# Fitting a minibinder to the sulfur carrier protein ThiS

The surface this binder covers on bacterial ThiS is a small hydrophobic patch of β-strand, bordered by a loop with exposed backbone and ringed by charged side chains. The binder has 88 residues and is mostly helical.

Target sequence: MERTMNIRINGENREIPHVETLAELLATLGIDTGSTGLAVARNADVIARSRLADTPVEDGDRIEIVHAVQGG

Starting binder: SKKELKKLIKKIINPIYEFNKDPGGPPVKLSKLMPYIKKLAKLVSLKELRKLTKEAVDEFIAENPDADAEDIAAAGSLINYLVARLQQ

In silico complex, binder last:
Amino acid sequence: MERTMNIRINGENREIPHVETLAELLATLGIDTGSTGLAVARNADVIARSRLADTPVEDGDRIEIVHAVQGG
Amino acid sequence: SKKELKKLIKKIINPIYEFNKDPGGPPVKLSKLMPYIKKLAKLVSLKELRKLTKEAVDEFIAENPDADAEDIAAAGSLINYLVARLQQ
């Protein structure tokens, strides 16, 4: 039995296994933190890519995750 | 004009670029970006915006050799996302 948390990702409520940081959240979602042009915001704050590993995620957080502008 | 729209896009990119260089300061609030996002949403389709944002990102990187290209691309992604949300 695993602990879970409820967060809102890109406007959709999700129940996910407990994570401590944004980097862990992204890994749970299968998103490589080295992805080209990855942008993350937490509760309306833009989060620097260098801070993903030490930015906490808490139950009830609103997270926006987006990818880079690419051709075509 | 296309030049004016790219200037507007760069006004959004610049504070994100500055924060990424020194993230010890206060974070960039999405609410501070929204007036510019709203203006873009009124002036350009999402298809045209994606083209202009890529051009503005490429130009910003060329204009700022100390920039991390991935950080600037991330700002472009955020712009497209926020405009798309408003146009729904």
């Amino acid at each position: 039995m695993e602990r879970t948390m409820n967060i809102r990702i890109n406007g959709e409520n999700r129940e996910i296994p407990h994570v401590e940081t944004l980097a862990e959240l992204l890994a749970t979602l299968g998103i490589d933190t080295g992805s080209t042009g990855l942008a993350v915001a937490r509760n309306a704050d833009v989060i620097a890519r260098s801070r993903l590993a030490d930015t906490p995620v808490e139950d009830g957080d609103r997270i926006e995750i987006v990818h880079a502008v690419q051709g075509g | 004009s296309k030049k004016e729209l790219k200037k507007l896009i760069k006004k959004i990119i610049n504070p994100i670029y500055e924060f990424n260089k020194d993230p010890g300061g206060p974070p960039v609030k999405l609410s501070k970006l929204m007036p510019y996002i709203k203006k873009l949403a009124k002036l350009v389709s999402l298809k045209e915006l994606r083209k202009l944002t890529k051009e503005a990102v490429d130009e910003f990187i060329a204009e700022n050799p100390d920039a991390d290209a991935e950080d600037i691309a991330a700002a472009g992604s955020l712009i497209n996302y926020l405009v798309a949300r408003l146009q729904q």

All structures and binding outcomes here are computed, not measured.

At the start, binder Val28 and Leu30 make backbone hydrogen bonds with target Val46 and Ala44, while the binder's fourth helix lies across target Gly37, Ala39 and Val66. Salt bridges join binder Lys29 to target Asp45, binder Asp68 and Asp71 to target Arg49, and binder Arg85 to target Glu64. Each variant changes the best binder so far, which I call the template.

## 1. Arg50Phe and Thr53Ile

If Arg50Phe and Thr53Ile are made, binding is likely to be comparable. Both sit on the binder's third helix, and neither has a steady contact with ThiS before or after, so the added hydrophobic surface apparently has nothing to bury against. The template stays.

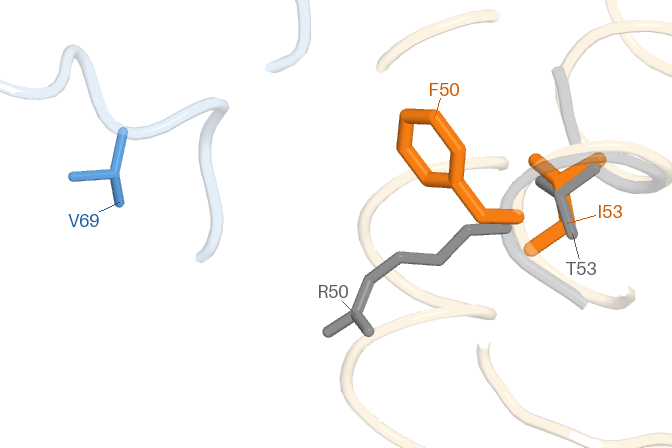
Arg50Phe and Thr53Ile, with old side chains in gray, new ones in orange and target Val69 in blue. These views use one predicted model apiece and draw its polar contacts as dashes; only those that persist from model to model count as bonds in the text.

## 2. Asp71Glu

Set against the template, Asp71Glu is predicted to bind worse. The aspartate, on the fourth helix, forms a salt bridge with target Arg49. Glutamate instead leans against that arginine and hydrogen-bonds to its backbone. The extra methylene probably carries the charge out of position, and new contacts from binder Leu30 and Leu78 to target Val46 do not compensate.

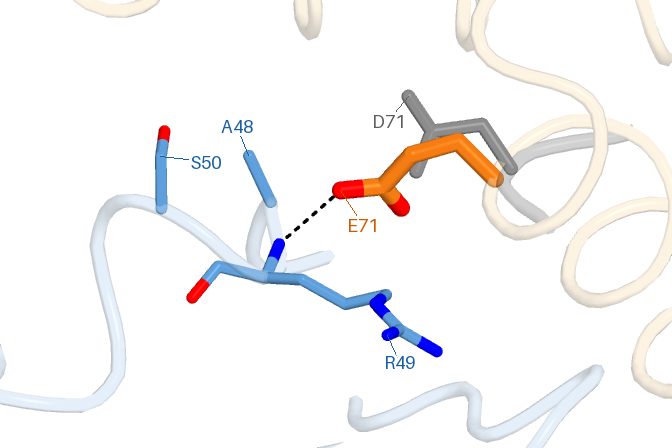
Asp71Glu with target Ala48, Arg49 and Ser50.

## 3. Leu78Tyr

With Leu78Tyr in place, the binder is expected to bind less well. Leucine, on the fourth helix, only grazes target Ala39, Val46 and Val66. Tyrosine settles against Ala39 and Val66, and binder Ala74 picks up target Leu38. These added contacts do not explain the decline.

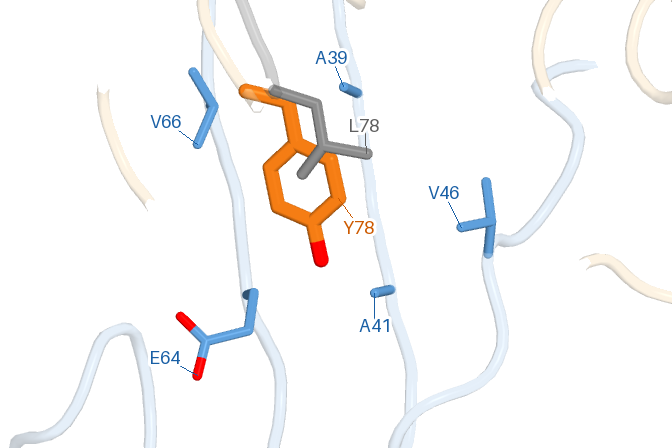
Leu78Tyr with target Ala39, Val46 and Val66.

## 4. Lys29Leu and Arg50Gln

The pair Lys29Leu and Arg50Gln falls far below the template in predicted binding. The binder can no longer be placed reliably, so there are no new contacts to read. I suspect the loop position, because leucine cannot replace the salt bridge from Lys29 to target Asp45, whereas binder Arg50 has no steady partner. Neither change is tested alone, though.

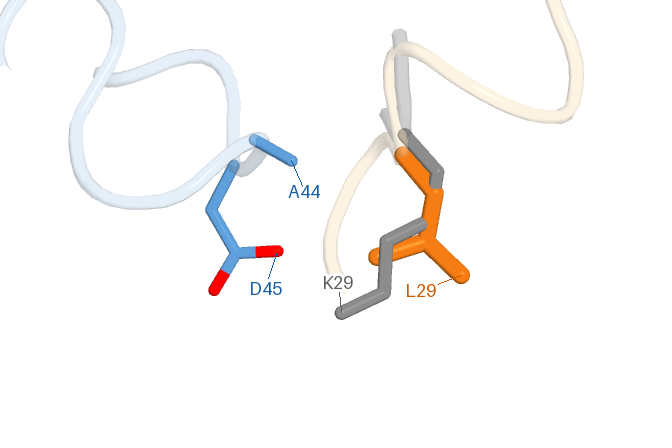
Lys29Leu with target Ala44 and Asp45.

## 5. Ser77Val

Once Ser77Val is introduced, the binder is modelled as binding more loosely. This fourth-helix serine hydrogen-bonds to the backbone of target Gly37 and Ala68 and rests against His67 and Ala68. Valine keeps the packing and adds target Val66, but loses both bonds. A branched side chain may be too bulky this close to the target's main chain.

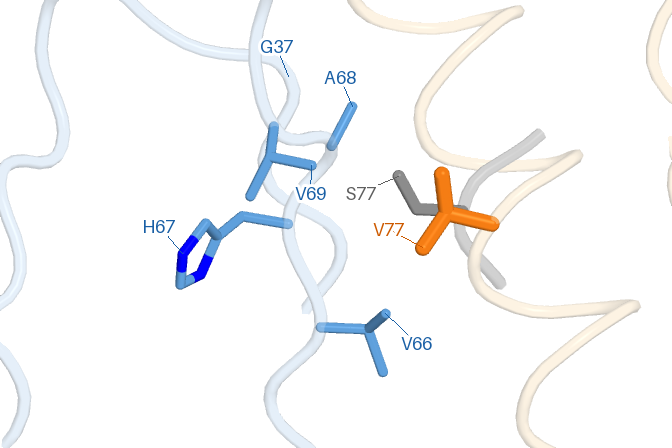
Ser77Val with target Gly37, Val66, His67 and Ala68.

## 6. Tyr81Phe

Against ThiS, Tyr81Phe is predicted to perform worse than the template. The ring, on the fourth helix, still lies on target Val66, but both the hydrogen bond and the packing with target Glu64 disappear. Binder Ala74 also loses target Ala39. The hydroxyl seems useful because this position straddles a hydrophobic patch and its acidic rim.

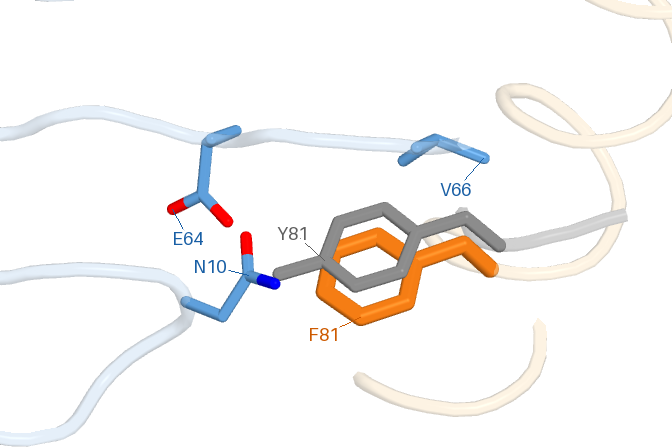
Tyr81Phe with target Asn10, Glu64 and Val66.

## 7. Leu30Phe

If Leu30Phe is made, predicted binding is far poorer. Leucine, on the second helix, sits against target Ala44 and shares a backbone hydrogen bond with it. With phenylalanine, no trustworthy arrangement of the complex emerges. My guess is that the rigid ring cannot fit where the two backbones meet.

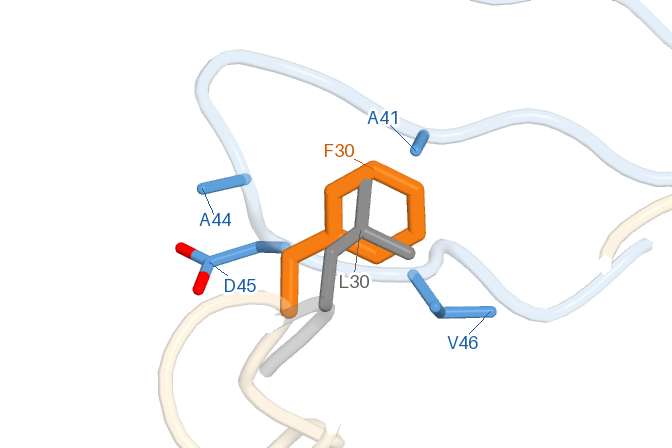
Leu30Phe with target Ala41, Ala44, Asp45 and Val46.

## 8. Val28Ile

Compared with the template, Val28Ile has equivalent computed binding. Either loop residue touches target Val46 and pairs with its backbone. That hydrogen bond does not involve the side chain, which may be why an extra methyl group matters little. The starting design remains the template.

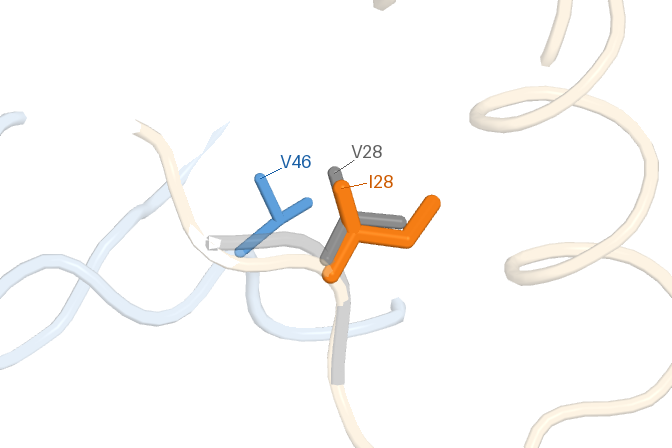
Val28Ile with target Val46.

## 9. Ala74Tyr

With Ala74Tyr in place, weaker binding is expected. Alanine, on the fourth helix, fits against target Gly37 and Ala39. Tyrosine gives up Gly37, spreads over target Leu38, Ala39 and Arg49, and hydrogen-bonds to the backbone of Val40 and Ile47. The richer contacts do not explain the loss, but the bulk may keep the helix from seating comfortably.

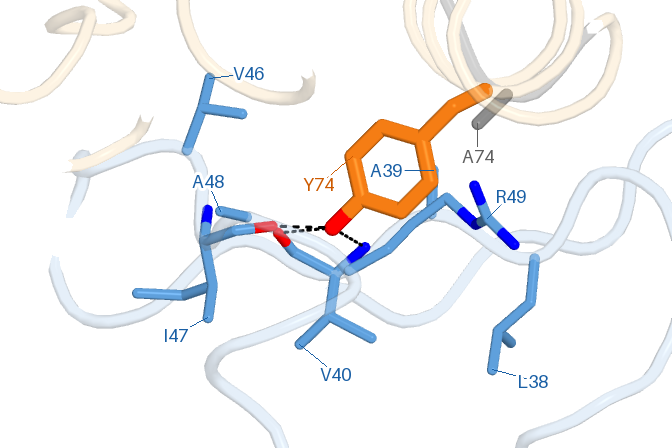
Ala74Tyr with target Leu38, Ala39, Val40, Ile47 and Arg49.

## 10. Ser77Gly

Ser77Gly outperforms the template in predicted binding and replaces it. The serine's two hydrogen bonds go, and glycine merely brushes the target from Val66 to Val69. Elsewhere, however, binder Lys54 and Val57 on the third helix reach target Gln70 and Val69, and binder Pro23 meets target Ala48. Since valine does worse here, I infer that small size matters more than hydrogen bonding, letting the target's tail settle against the binder.

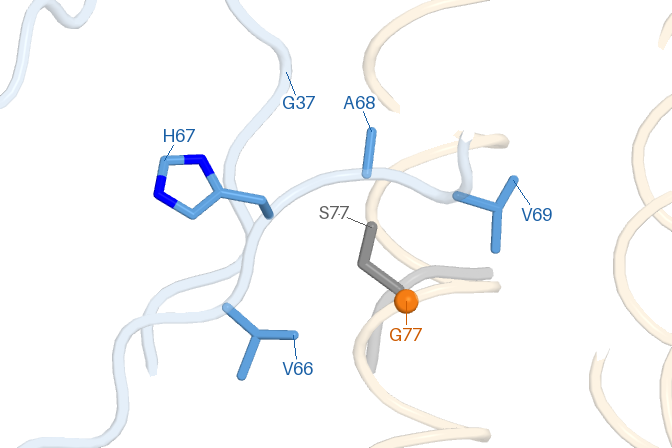
Ser77Gly with target Gly37 and Val66 through Val69.

## 11. Glu70Gln

Once Glu70Gln is introduced, modelled binding is tighter, and the change is kept. In the current template, this fourth-helix glutamate forms a salt bridge with target Arg49. Glutamine lies against target Thr36 and Gly37 instead, while binder Asn20 gains a hydrogen bond to the Arg49 backbone. With two binder aspartates already serving that arginine, a third acid may be surplus.

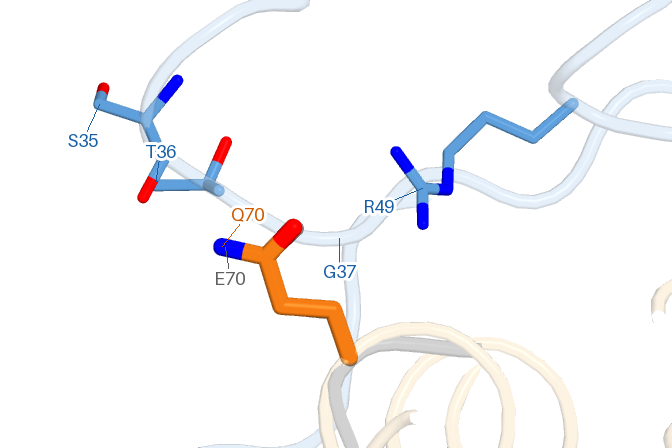
Glu70Gln with target Thr36, Gly37 and Arg49.

## 12. Phe19Met and Pro23Phe

Together, Phe19Met and Pro23Phe are predicted to perform better than the template, and both carry forward. On the first helix, Phe19 contacts only target Ala48, whereas flexible methionine runs along Val46, Ile47 and Ala48. In the following loop, Pro23 rests on target Ala48 and Arg51, whereas phenylalanine just skims Ser50 and Arg51.

Binder Gly24 gains a backbone hydrogen bond to target Arg51, and binder Pro27 reaches target Ile47. Packing against target Val46 passes from binder Val28 to Leu30, which leaves target Ala41. The methionine is the tempting explanation, but the two changes cannot be separated.

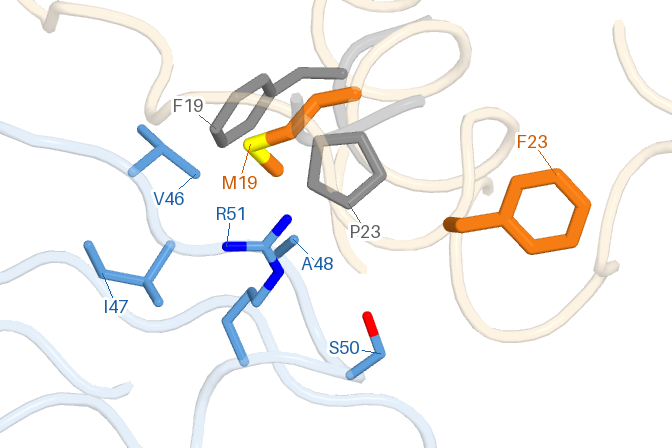
Phe19Met and Pro23Phe with target Val46, Ile47, Ala48, Ser50 and Arg51.

## 13. Asn20Glu and Gln70Glu

If Asn20Glu and Gln70Glu are made, binding is likely to be poorer. Glu20, on the first helix, keeps the hydrogen bond to the backbone of target Arg49 and adds packing with Ala48 and Arg49. Binder Glu70 regains its salt bridge but leaves target Gly37. Binder Ala73 and Ala74 lose target Ala68, and binder Lys54 loses the target's Gln70. This fits the idea of too much acid around Arg49, although Asn20Glu's share is unknown.

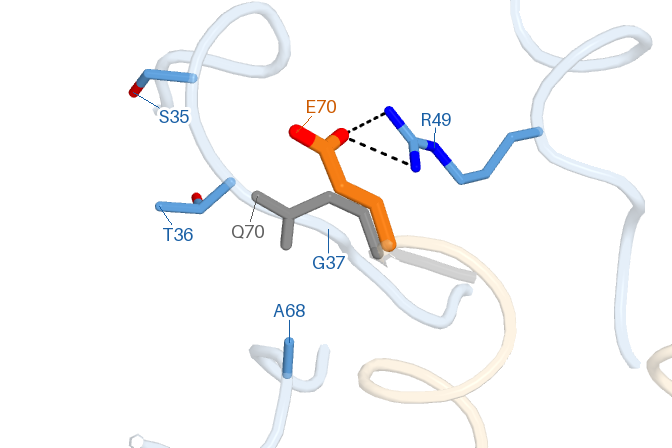
Gln70Glu with target Thr36, Gly37, Arg49 and Ala68.

## 14. Phe23Leu

Weighed against the template, Phe23Leu is equivalent in predicted binding. The ring's glancing contact with target Ser50 and Arg51 gives way to hydrogen bonds from the leucine's backbone, while binder Lys54 loses target Gln70. This part of the loop seems to work mainly through its main chain. Phenylalanine stays.

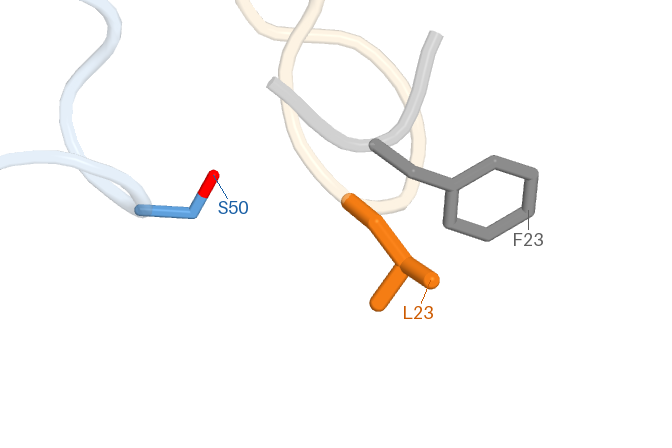
Phe23Leu with target Ser50.

## 15. Val28Ile and Arg85Thr

With Val28Ile and Arg85Thr in place, the binder is expected to bind worse. Ile28 keeps the backbone bond to target Val46, but short, neutral threonine on the fourth helix cannot maintain the salt bridge to target Glu64. Val28Ile alone is neutral on the starting template, so the lost bridge is the likelier cause.

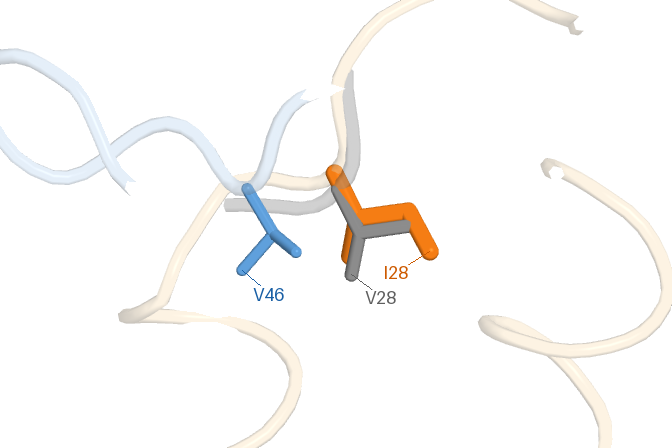
Val28Ile with target Val46.

## 16. Ala74Trp

Ala74Trp underperforms the template by a wide margin in the prediction. Alanine now touches target Gly37, Leu38, Ala39 and Ala68, and tryptophan trades Ala68 for Arg49. Binder Lys54 and Val57 lose target Gln70 and Val69, and binder Gln70 loses target Gly37. The indole probably wedges the surfaces apart, consistent with tyrosine's poor showing here.

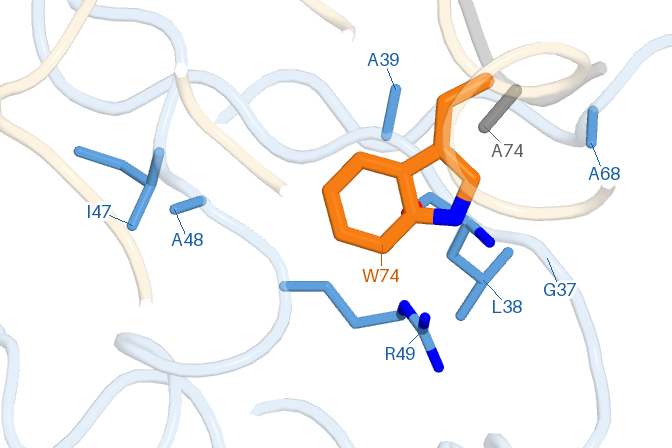
Ala74Trp with target Gly37, Leu38, Ala39, Arg49 and Ala68.

## 17. Lys54Arg

Once Lys54Arg is introduced, modelled binding is much as before. Lysine, on the third helix, lies along target Gln70 and Gly71, while arginine keeps only Gly71. Binder Gly24 loses its bond to target Arg51, and binder Gln70 leaves target Gly37, at no evident cost. Either long, basic side chain seems acceptable, and lysine stays.

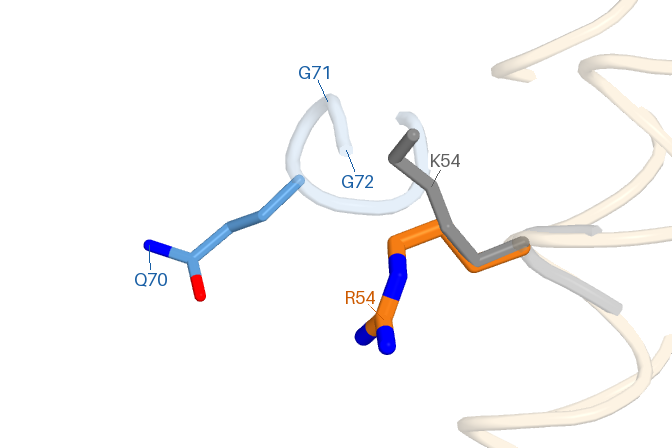
Lys54Arg with target Gln70, Gly71 and Gly72.

## 18. Phe23His and Arg85Glu

Against ThiS, Phe23His with Arg85Glu is predicted to do worse than the template. Histidine, like phenylalanine, hardly reaches target Ser50 and Arg51. Glutamate removes the salt bridge to target Glu64 and puts a like charge nearby. That is the probable cause, though neither change is isolated.

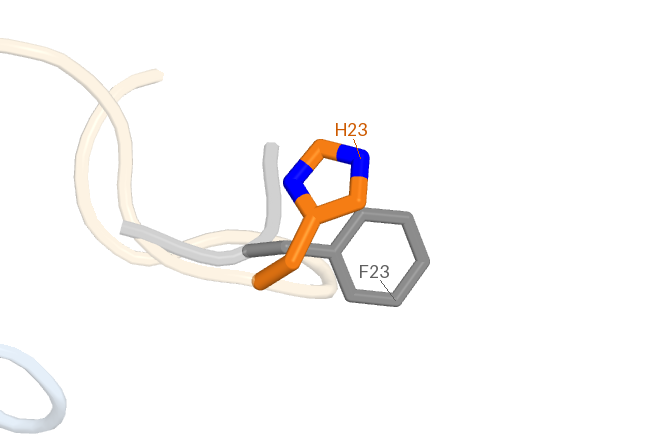
Phe23His, with no target residue close enough to be drawn.

## What ThiS wants from a binder

The best design carries Phe19Met, Pro23Phe, Glu70Gln and Ser77Gly. It is predicted to bind far better than the start, with a confidently modelled interface.

Final binder: SKKELKKLIKKIINPIYEMNKDFGGPPVKLSKLMPYIKKLAKLVSLKELRKLTKEAVDEFIAENPDADAQDIAAAGGLINYLVARLQQ

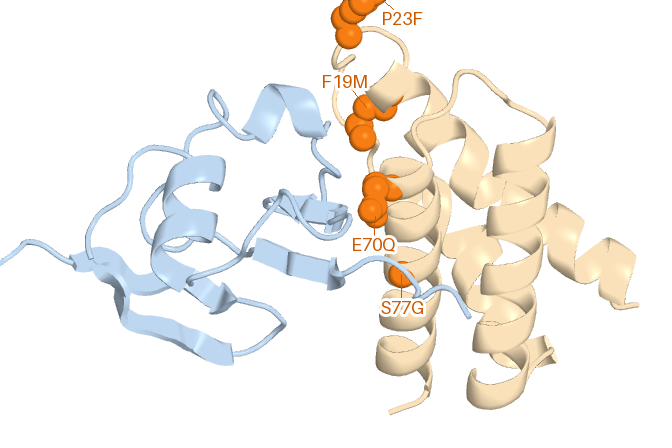
The final complex, with ThiS in pale blue, the binder in pale orange and side chains that differ from the start as orange spheres.

The predictions favor small residues where the fourth helix crosses the target: alanine at binder position 74 and glycine at 77, with Lys54 and Val57 meeting the target's tail. Along the target loop from Ala44 to Ala48, they favor backbone pairing through binder Val28 and Leu30, probably helped by a flexible hydrophobic residue at 19. Binder positions 23, 28 and 54 each tolerate a similar side chain.

Around the rim, they favor aspartate at binder 71 facing target Arg49, neutral glutamine at 70, and Tyr81 bonded to target Glu64. Binder Lys29 and Arg85 also look worth keeping opposite target Asp45 and Glu64, though that evidence comes from paired changes.

The changes to avoid in the binder are aromatic rings at 30, 74 and 78, valine at 77, and glutamate at 70 or 71. Several of these add contacts and still lower predicted binding, so a close fit appears to matter more on this surface than extra reach.